# A two-helix contact face for a Flavobacteriales DUF4268 protein

The target was a DUF4268 domain-containing protein from Flavobacteriales.

Target sequence: MFSKKENKEIRVLFYTSFGRYMSNQRSSNGEKIKWLNYPTKIKEIHFKLHCDKKYASIFIDIQHKDEDIRKLYFDQFKELKKPFIQYVGASWSWEKEYKNEIGFNYSRIIRKINDVSIYDQNSWSKIFEFYKSNLLKLEEFWMNFNEVFKQLES

Starting minibinder: DDDDDDDDDDDKKTLKRLKRILKKMKKIHASIKKLVAKFPKKIAKKKKSKDGDKEELKSLKILVDFLEEAMADQQRRIKKLEELIKKYEKNQ

Predicted complex (target, then binder):
């Protein structure tokens, strides 16, 4: 439906608008942070946002090339699942094995909201509140528990 | 490079990887233990406050219970990994 140029322009507008939506939002300890590119301080762990024509999602992406290390990090999240639910919520899918086109396995913990679209600007406020609510909760979890994951780094 | 170590090299690589994972799991256990010790101090502090949130205090106590469960599960996983390492060493 949309040209490559139009698609790029819509994505730029979408993420720029979300950045503005979050501009006055501070971390749980009062610091300014980049919500679109959240600094987990763990090299292979990323908090990511995605939106397409059918849904929006937020996910923790675990990308270690060494499968044993990746599974160790995922299992560490699983051990903290009850604290995770307490801080963030129960409506997340926990995917230990997630293969890409080249055969690399990822792990991810993902939450989706349906019936929204990056191409439907009327749905953007719903998407932004979904992202904001989950990012704030995820940040609070991370601030309390990131030390456990940092110990796996060495 | 010579291939005379290839058969032993795969088993030795696996054994080294498992030992590395075991070391990291023991570090995780120590980190959770620190977290468990940290939250009782927070609970004691909230009890002394007249305006201490009853909901926050309850939430912290539940969190400590969850962390103690995580420690027990971690111990079980460490024991399983130690047995696996023993099995690999025995097959050498």
């Amino acid at each position: 439906m949309f040209s490559k140029k139009e698609n790029k322009e819509i994505r730029v507008l979408f993420y720029t608008s979300f950045g503005r939506y979050m501009s006055n939002q501070r971390s749980s300890n009062g610091e300014k942070i980049k919500w679109l590119n959240y600094p987990t301080k763990i090299k292979e762990i990323h908090f990511k946002l995605h939106c397409d024509k059918k849904y929006a999602s937020i996910f923790i992406d675990i990308q270690h090339k060494d499968e044993d290390i990746r599974k160790l990090y995922f299992d560490q999240f699983k051990e903290l699942k009850k604290p995770f639910i307490q801080y963030v919520g129960a409506s997340w899918s926990w995917e230990k094995e997630y293969k890409n086109e080249i055969g690399f396995n990822y792990s991810r913990i993902i939450r989706k909201i349906n019936d929204v679209s990056i191409y439907d600007q009327n749905s953007w406020s719903k998407i932004f509140e979904f992202y904001k609510s989950n990012l704030l909760k995820l940040e609070e979890f991370w601030m309390n528990f990131n030390e456990v994951f940092k110990q796996l780094e060495s | 490079d010579d291939d005379d170590d290839d058969d032993d090299d795969d088993d030795k690589k696996t054994l080294k990887r498992l030992k590395r994972i075991l070391k990291k799991m023991k570090k995780i256990h120590a980190s959770i233990k620190k977290l468990v010790a940290k939250f009782p101090k927070k609970i004691a502090k909230k009890k002394k406050s007249k305006d201490g949130d009853k909901e926050e205090l309850k939430s912290l106590k539940i969190l400590v219970d969850f962390l103690e469960e995580a420690m027990a599960d971690q111990q079980r996983r460490i024991k399983k990994l130690e047995e696996l390492i023993k099995k690999y060493e025995k097959n050498q």

All structures here were modelled, and all effects on binding were predicted from those models rather than measured.

## The middle of the interface

The first variant was S31G/Q74F. In the binder, S31 on helix 1 rested against target V148, and Q74 on helix 2 lay against target E79. Predicted affinity for the target was reduced after these replacements, and the starting design remained the incumbent, the best design so far. The variant could not be placed reliably on the target. Glycine tends to weaken a helix, and phenylalanine is a poor partner for a carboxylate, so either may have contributed.

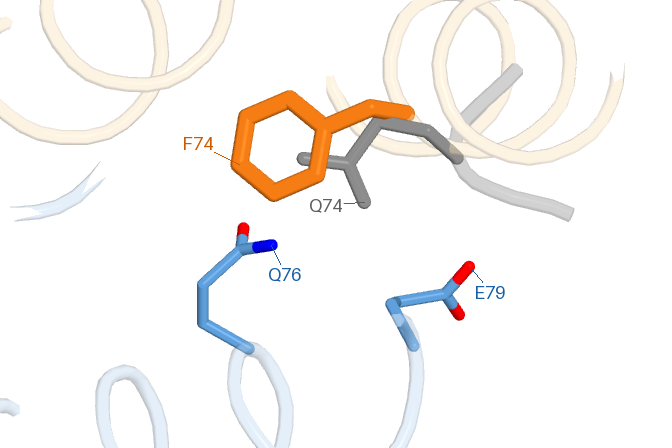
Q74F is shown near target Q76 and E79, with the old side chain gray, the new one orange and target residues blue. Dashes in these pictures mark polar contacts in a single prediction; only those that persist from model to model count as bonds in the text.

K27E/A70R replaced a helix 1 lysine that touched target Q151 and a helix 2 alanine that only grazed target E79. Compared with the incumbent, the computed outcome was negative for binding. No dependable arrangement of the complex emerged. Arginine could in principle pair with E79, but it may have needed more room than the site offered, or the charge reversal at binder position 27 may have been responsible.

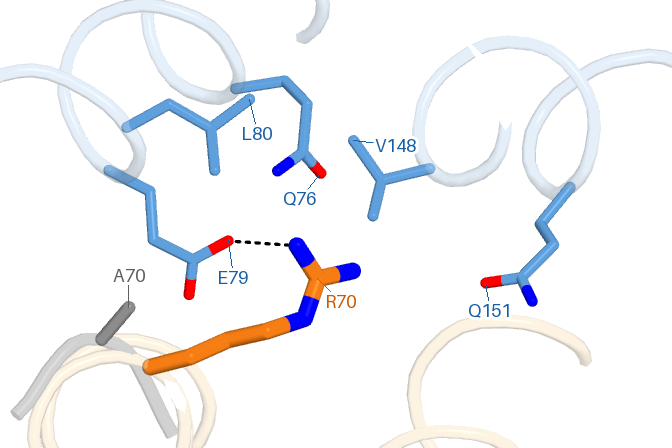
A70R is shown with target Q76, E79, L80, V148 and Q151.

S31H/R77Q altered the serine beside target V148 and a helix 2 arginine that formed salt bridges with target D75 and E79. This variant's predicted affinity decreased, and its position on the target was uncertain. Neutral glutamine cannot form a salt bridge, which offered a plausible explanation, although the larger histidine might also have crowded V148.

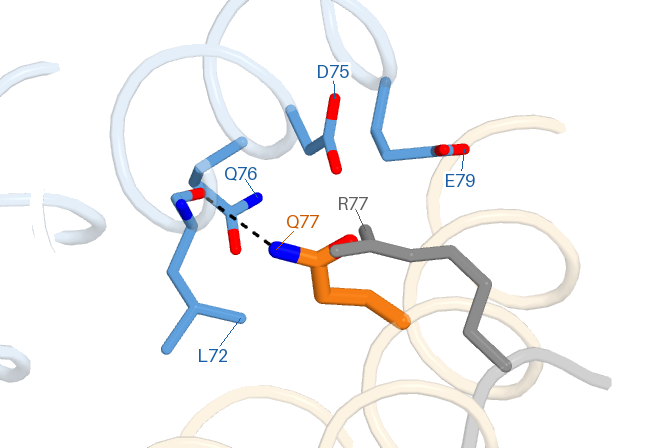
R77Q is shown with target L72, D75, Q76 and E79.

I28L changed a single helix 1 residue, which lay against target Q76 and L152. The predicted outcome was a loss of binding, so the starting design stood. No trustworthy contacts were available to explain it. Leucine and isoleucine have the same volume but branch at different carbons, suggesting that shape mattered in these surroundings.

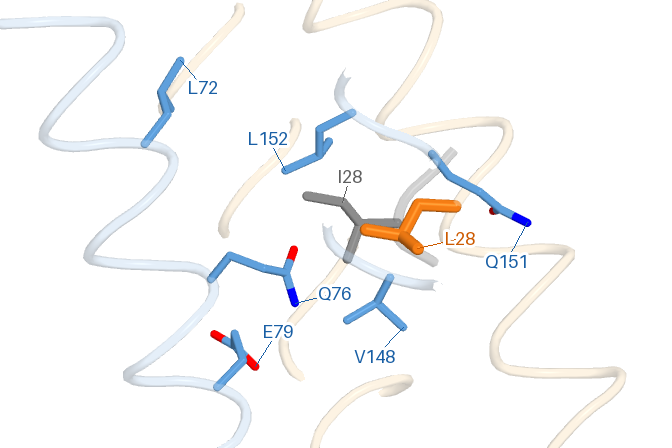
I28L is shown among target L72, Q76, E79, V148, Q151 and L152.

## Along helix 1 and across to the target's P83

K24L/K38R involved two lysines on helix 1. K24 lay across target I69, L72 and L152 and hydrogen-bonded to the L152 backbone, while K38 had no consistent partner. Predicted affinity improved, and the variant became the incumbent.

Binder L24 retained the contacts with L72 and L152, giving up I69 and the hydrogen bond, and R38 formed a salt bridge with target E147. Elsewhere, binder D73 came against target E79 and binder S31 left target V148. Leucine probably suited the nonpolar patch better than a charged residue did, and arginine added a charge pair, but their contributions could not be separated.

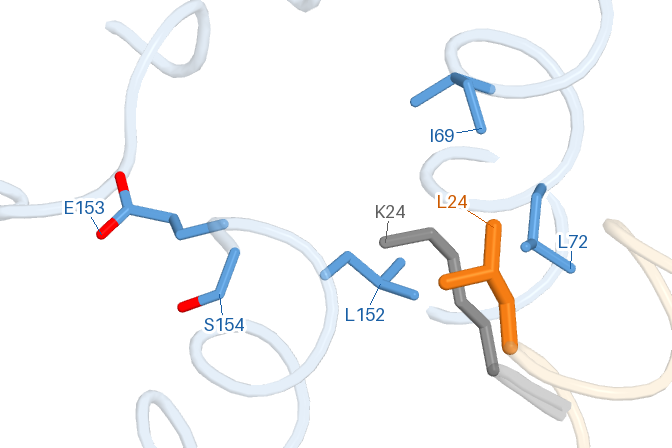
K24L is shown with target I69, L72, L152, E153 and S154.

K27N/L35Y/R38A changed three helix 1 residues. K27 now only brushed target Q151, L35 rested on target F145, and R38 paired with target E147. Against the incumbent, the computed outcome was strongly negative for binding, and the complex could not be modelled with confidence. Alanine necessarily removed the salt bridge, and tyrosine may have been too bulky beside F145. The asparagine could also have played a part.

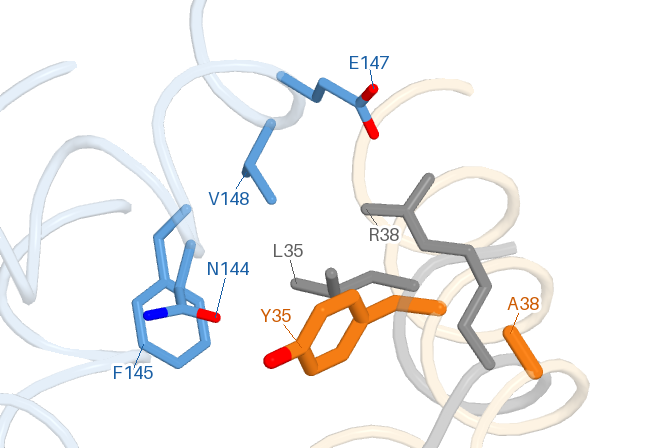
L35Y and R38A are shown near target N144, F145, E147 and V148, with the variant laid onto the earlier design's pose.

K27E/F66M combined the charge reversal beside target Q151 with replacement of a helix 2 phenylalanine that covered target K82 and P83. The variant's predicted affinity decreased sharply, and no reliable binding geometry was found. Aromatic rings stack well against proline, and flexible methionine may have been a poor substitute, though the glutamate remained an equally possible cause.

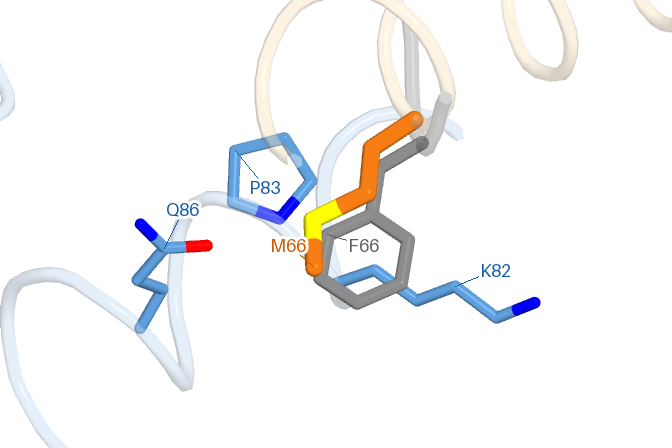
F66M is shown with target K82, P83 and Q86.

K27Y tested the lysine that skimmed target Q151 on its own. The predicted outcome was a large loss of binding, with the binder's placement left in doubt. So slight a contact did not explain the result. Since every variant that replaced K27 had fared worse, its positive charge or its compatibility with the helix may have mattered more than its direct contact.

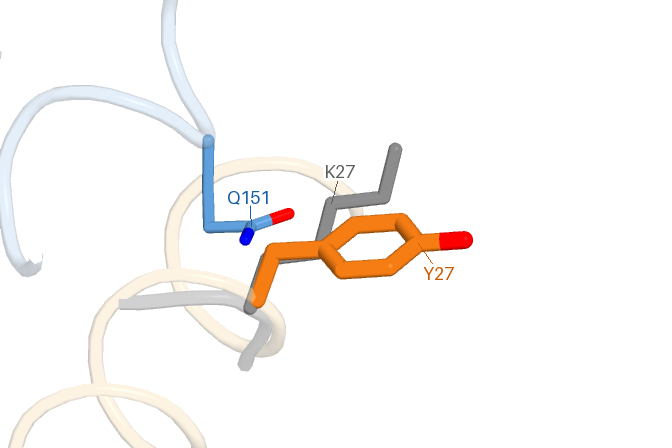
K27Y is shown beside target Q151.

L35R/F66W replaced the helix 1 leucine on target F145 and the helix 2 ring on target K82 and P83. Predicted affinity was greatly reduced, and K24L/K38R remained the incumbent. The model gave no credible placement for the variant. Arginine would have brought length and charge to a nonpolar contact, while tryptophan may have exceeded the space beside P83.

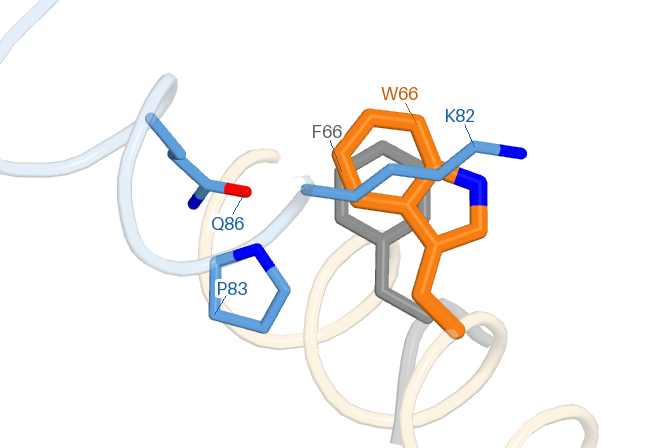
F66W is shown near target K82, P83 and Q86, with the variant laid onto the earlier design's pose.

## Helix 2 and the target surface around Q86

S59F replaced a helix 2 serine whose link to the target was a backbone hydrogen bond with Q86. Relative to the incumbent, the computed outcome was strongly positive for binding, and the replacement was carried forward.

Binder F59 kept the hydrogen bond and laid its ring against target Q86 and Y87. Binder F66 also gained contact with Q86, while binder I28 lost a contact with target L72. The gain belonged to this one replacement. Its likely basis was that phenylalanine covered surface that serine was too small to reach, without disturbing the backbone interaction.

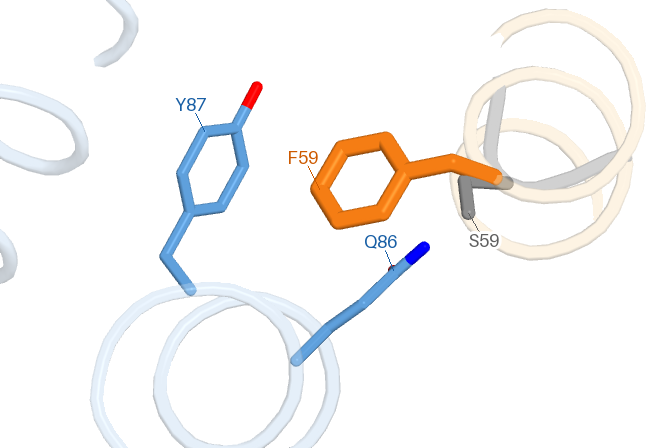
S59F is shown with target Q86 and Y87.

F59W/L67W/A70Y enlarged three helix 2 residues. F59 lay on target Q86 and Y87, L67 touched target P83 and F145, and A70 just reached target E79. The variant's predicted affinity decreased steeply, and it was set aside. Its orientation on the target was unresolved. So much added bulk on one face may have held the helix away from the target, although no single ring could be blamed.

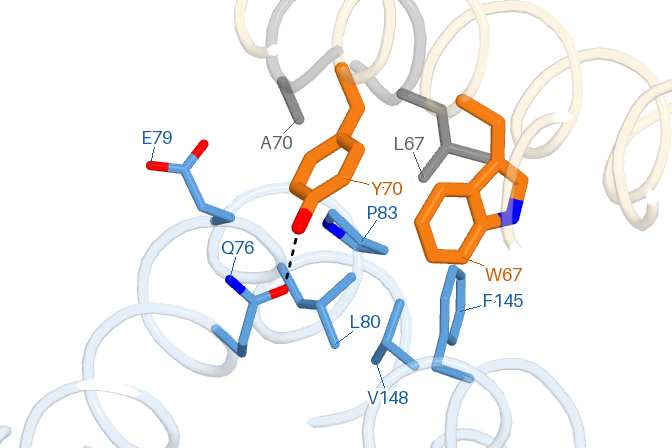
L67W and A70Y are shown with target Q76, E79, L80, P83, F145 and V148.

F66Y/M71V also lay on helix 2, where F66 touched target K82, P83 and Q86 and M71 made no lasting target contact. The predicted outcome was a gain in binding, and both replacements joined the incumbent.

Binder Y66 touched the same residues as the phenylalanine, V71 likewise had no steady partner, and binder I32 gained contact with target L80. These contacts did not clearly explain the gain. Tyrosine preserved the ring while adding a hydroxyl suited to polar neighbours, and valine may have adjusted the binder's internal packing.

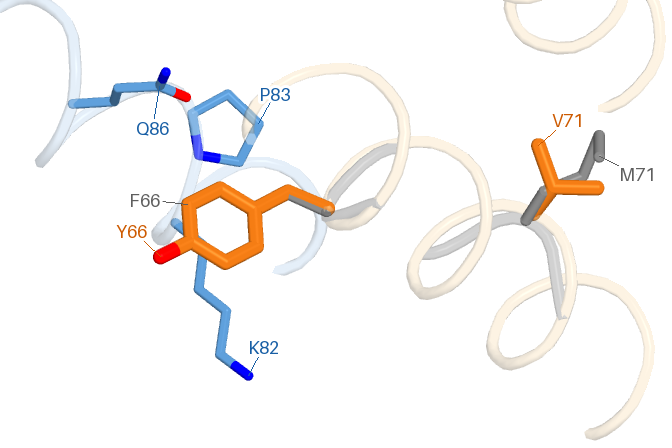
F66Y and M71V are shown with target K82, P83 and Q86.

## The helix 1 face from the target's D68 to F145

R17Q/L35F replaced two helix 1 residues. R17 lay against target D68 and formed a salt bridge with it, and L35 touched target F145. Predicted affinity was markedly reduced, and no well-defined complex was obtained. Loss of the charge pair was one likely cause. Crowding was another, since tyrosine and arginine, also larger than leucine, had appeared at binder position 35 in poorly performing variants.

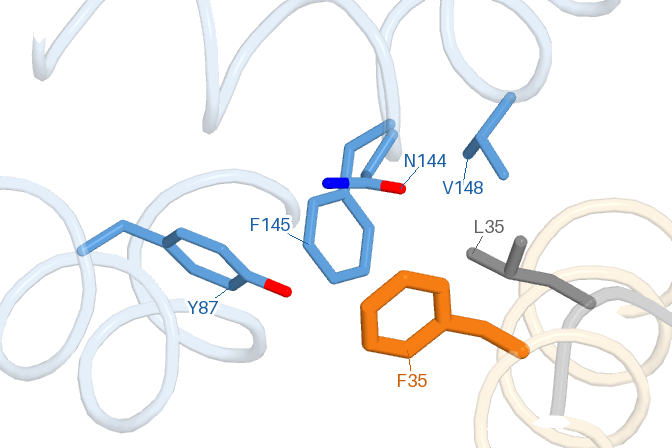
L35F is shown with target Y87, N144, F145 and V148.

L24F/A70S changed the helix 1 leucine on target L72 and L152 and the helix 2 alanine, which by now rested against target E79. Set against the incumbent, the computed outcome was strongly negative for binding, so neither was kept.

Binder F24 touched target I69 instead of L72 and L152. Binder S70 hydrogen-bonded to E79, Y66 bonded to its backbone, and I21 and S31 gained contacts with target L72 and V148, respectively. However, binder R20 left target I69, I32 left target L80, and F59 lost its backbone bond to target Q86. The interface appeared to have shifted, and the new hydrogen bonds apparently did not compensate.

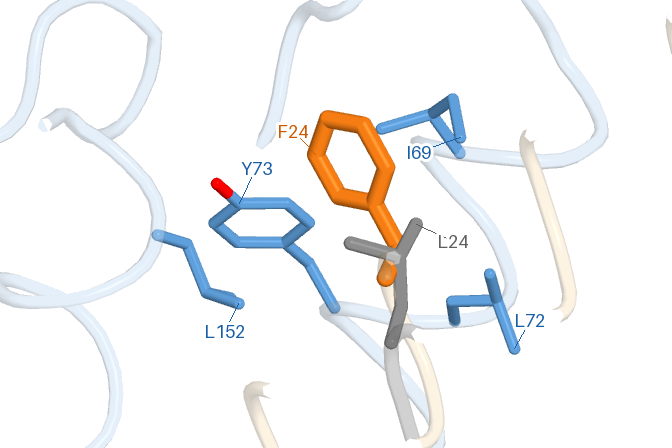
L24F is shown with target I69, L72, Y73 and L152.

I28L/S31A/L35A altered successive turns of helix 1. I28 touched target L72, Q76 and L152, S31 touched target Q151, and L35 lay on target F145. The variant's predicted affinity increased, and it replaced the incumbent.

Binder L28 kept its partners and added a backbone hydrogen bond with Q76. A31 settled against target V148 and K150, while A35 only grazed V148. Binder I21 and M25 gained contact with target L72, R38 bonded to the backbone of target N144, and R20 left target I69. The smaller side chains may have let the helix seat more closely, and alanine also favors helical structure. I28L had been unfavorable alone in the starting design, so either its effect depended on its surroundings or the alanines outweighed it.

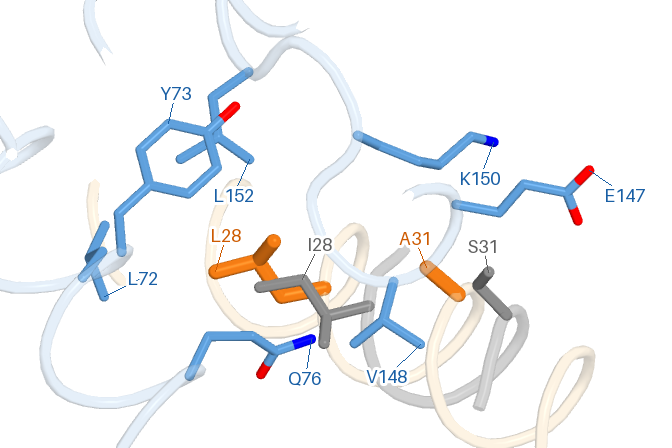
I28L and S31A are shown with target L72, Y73, Q76, E147, V148, K150 and L152.

## The assembled interface

The best design overall carried K24L/I28L/S31A/L35A/K38R/S59F/F66Y/M71V. It was predicted to bind far better than the start, and its interface was modelled with confidence.

Final minibinder: DDDDDDDDDDDKKTLKRLKRILKLMKKLHAAIKKAVARFPKKIAKKKKSKDGDKEELKFLKILVDYLEEAVADQQRRIKKLEELIKKYEKNQ

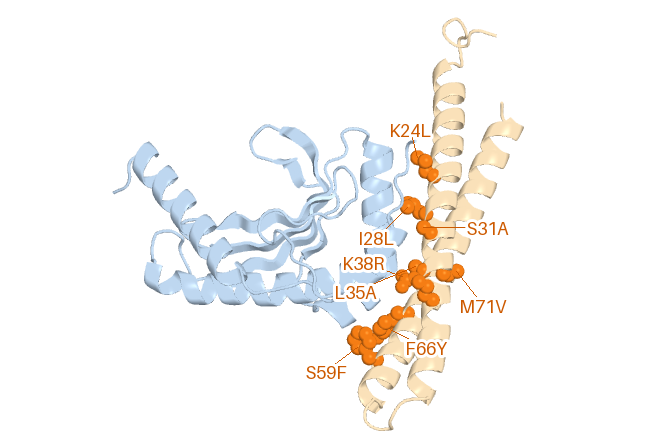
The whole final complex is shown with the target pale blue, the binder pale orange and side chains that differ from the start as orange spheres.

On helix 1, the predictions favored aliphatic side chains at binder positions 21, 24, 25 and 28 around target L72 and L152, and at 32 against target L80 and V148. Alanines at 31 and 35 were favored in combination with L28, with binder F39 touching target N144 and F145. On helix 2, the clearest preference was phenylalanine at 59 against target Q86 and Y87. Binder L63 and L67 covered target P83 and F145, and a single aromatic ring at 66 suited target K82, P83 and Q86.

Charge pairs bordered this core: binder R17 with target D68, R20 with target D66 and E153, E69 with target K82, and R77 with target E79. Binder R38 finished bonded to the target N144 backbone. The predictions favored keeping R17, R38, R77 and the peripheral K27, and avoiding larger side chains at 24, 31, 35, 67 and 70 or tryptophan at 59 and 66. Apart from K27, these cautions came from combined replacements and remain tentative.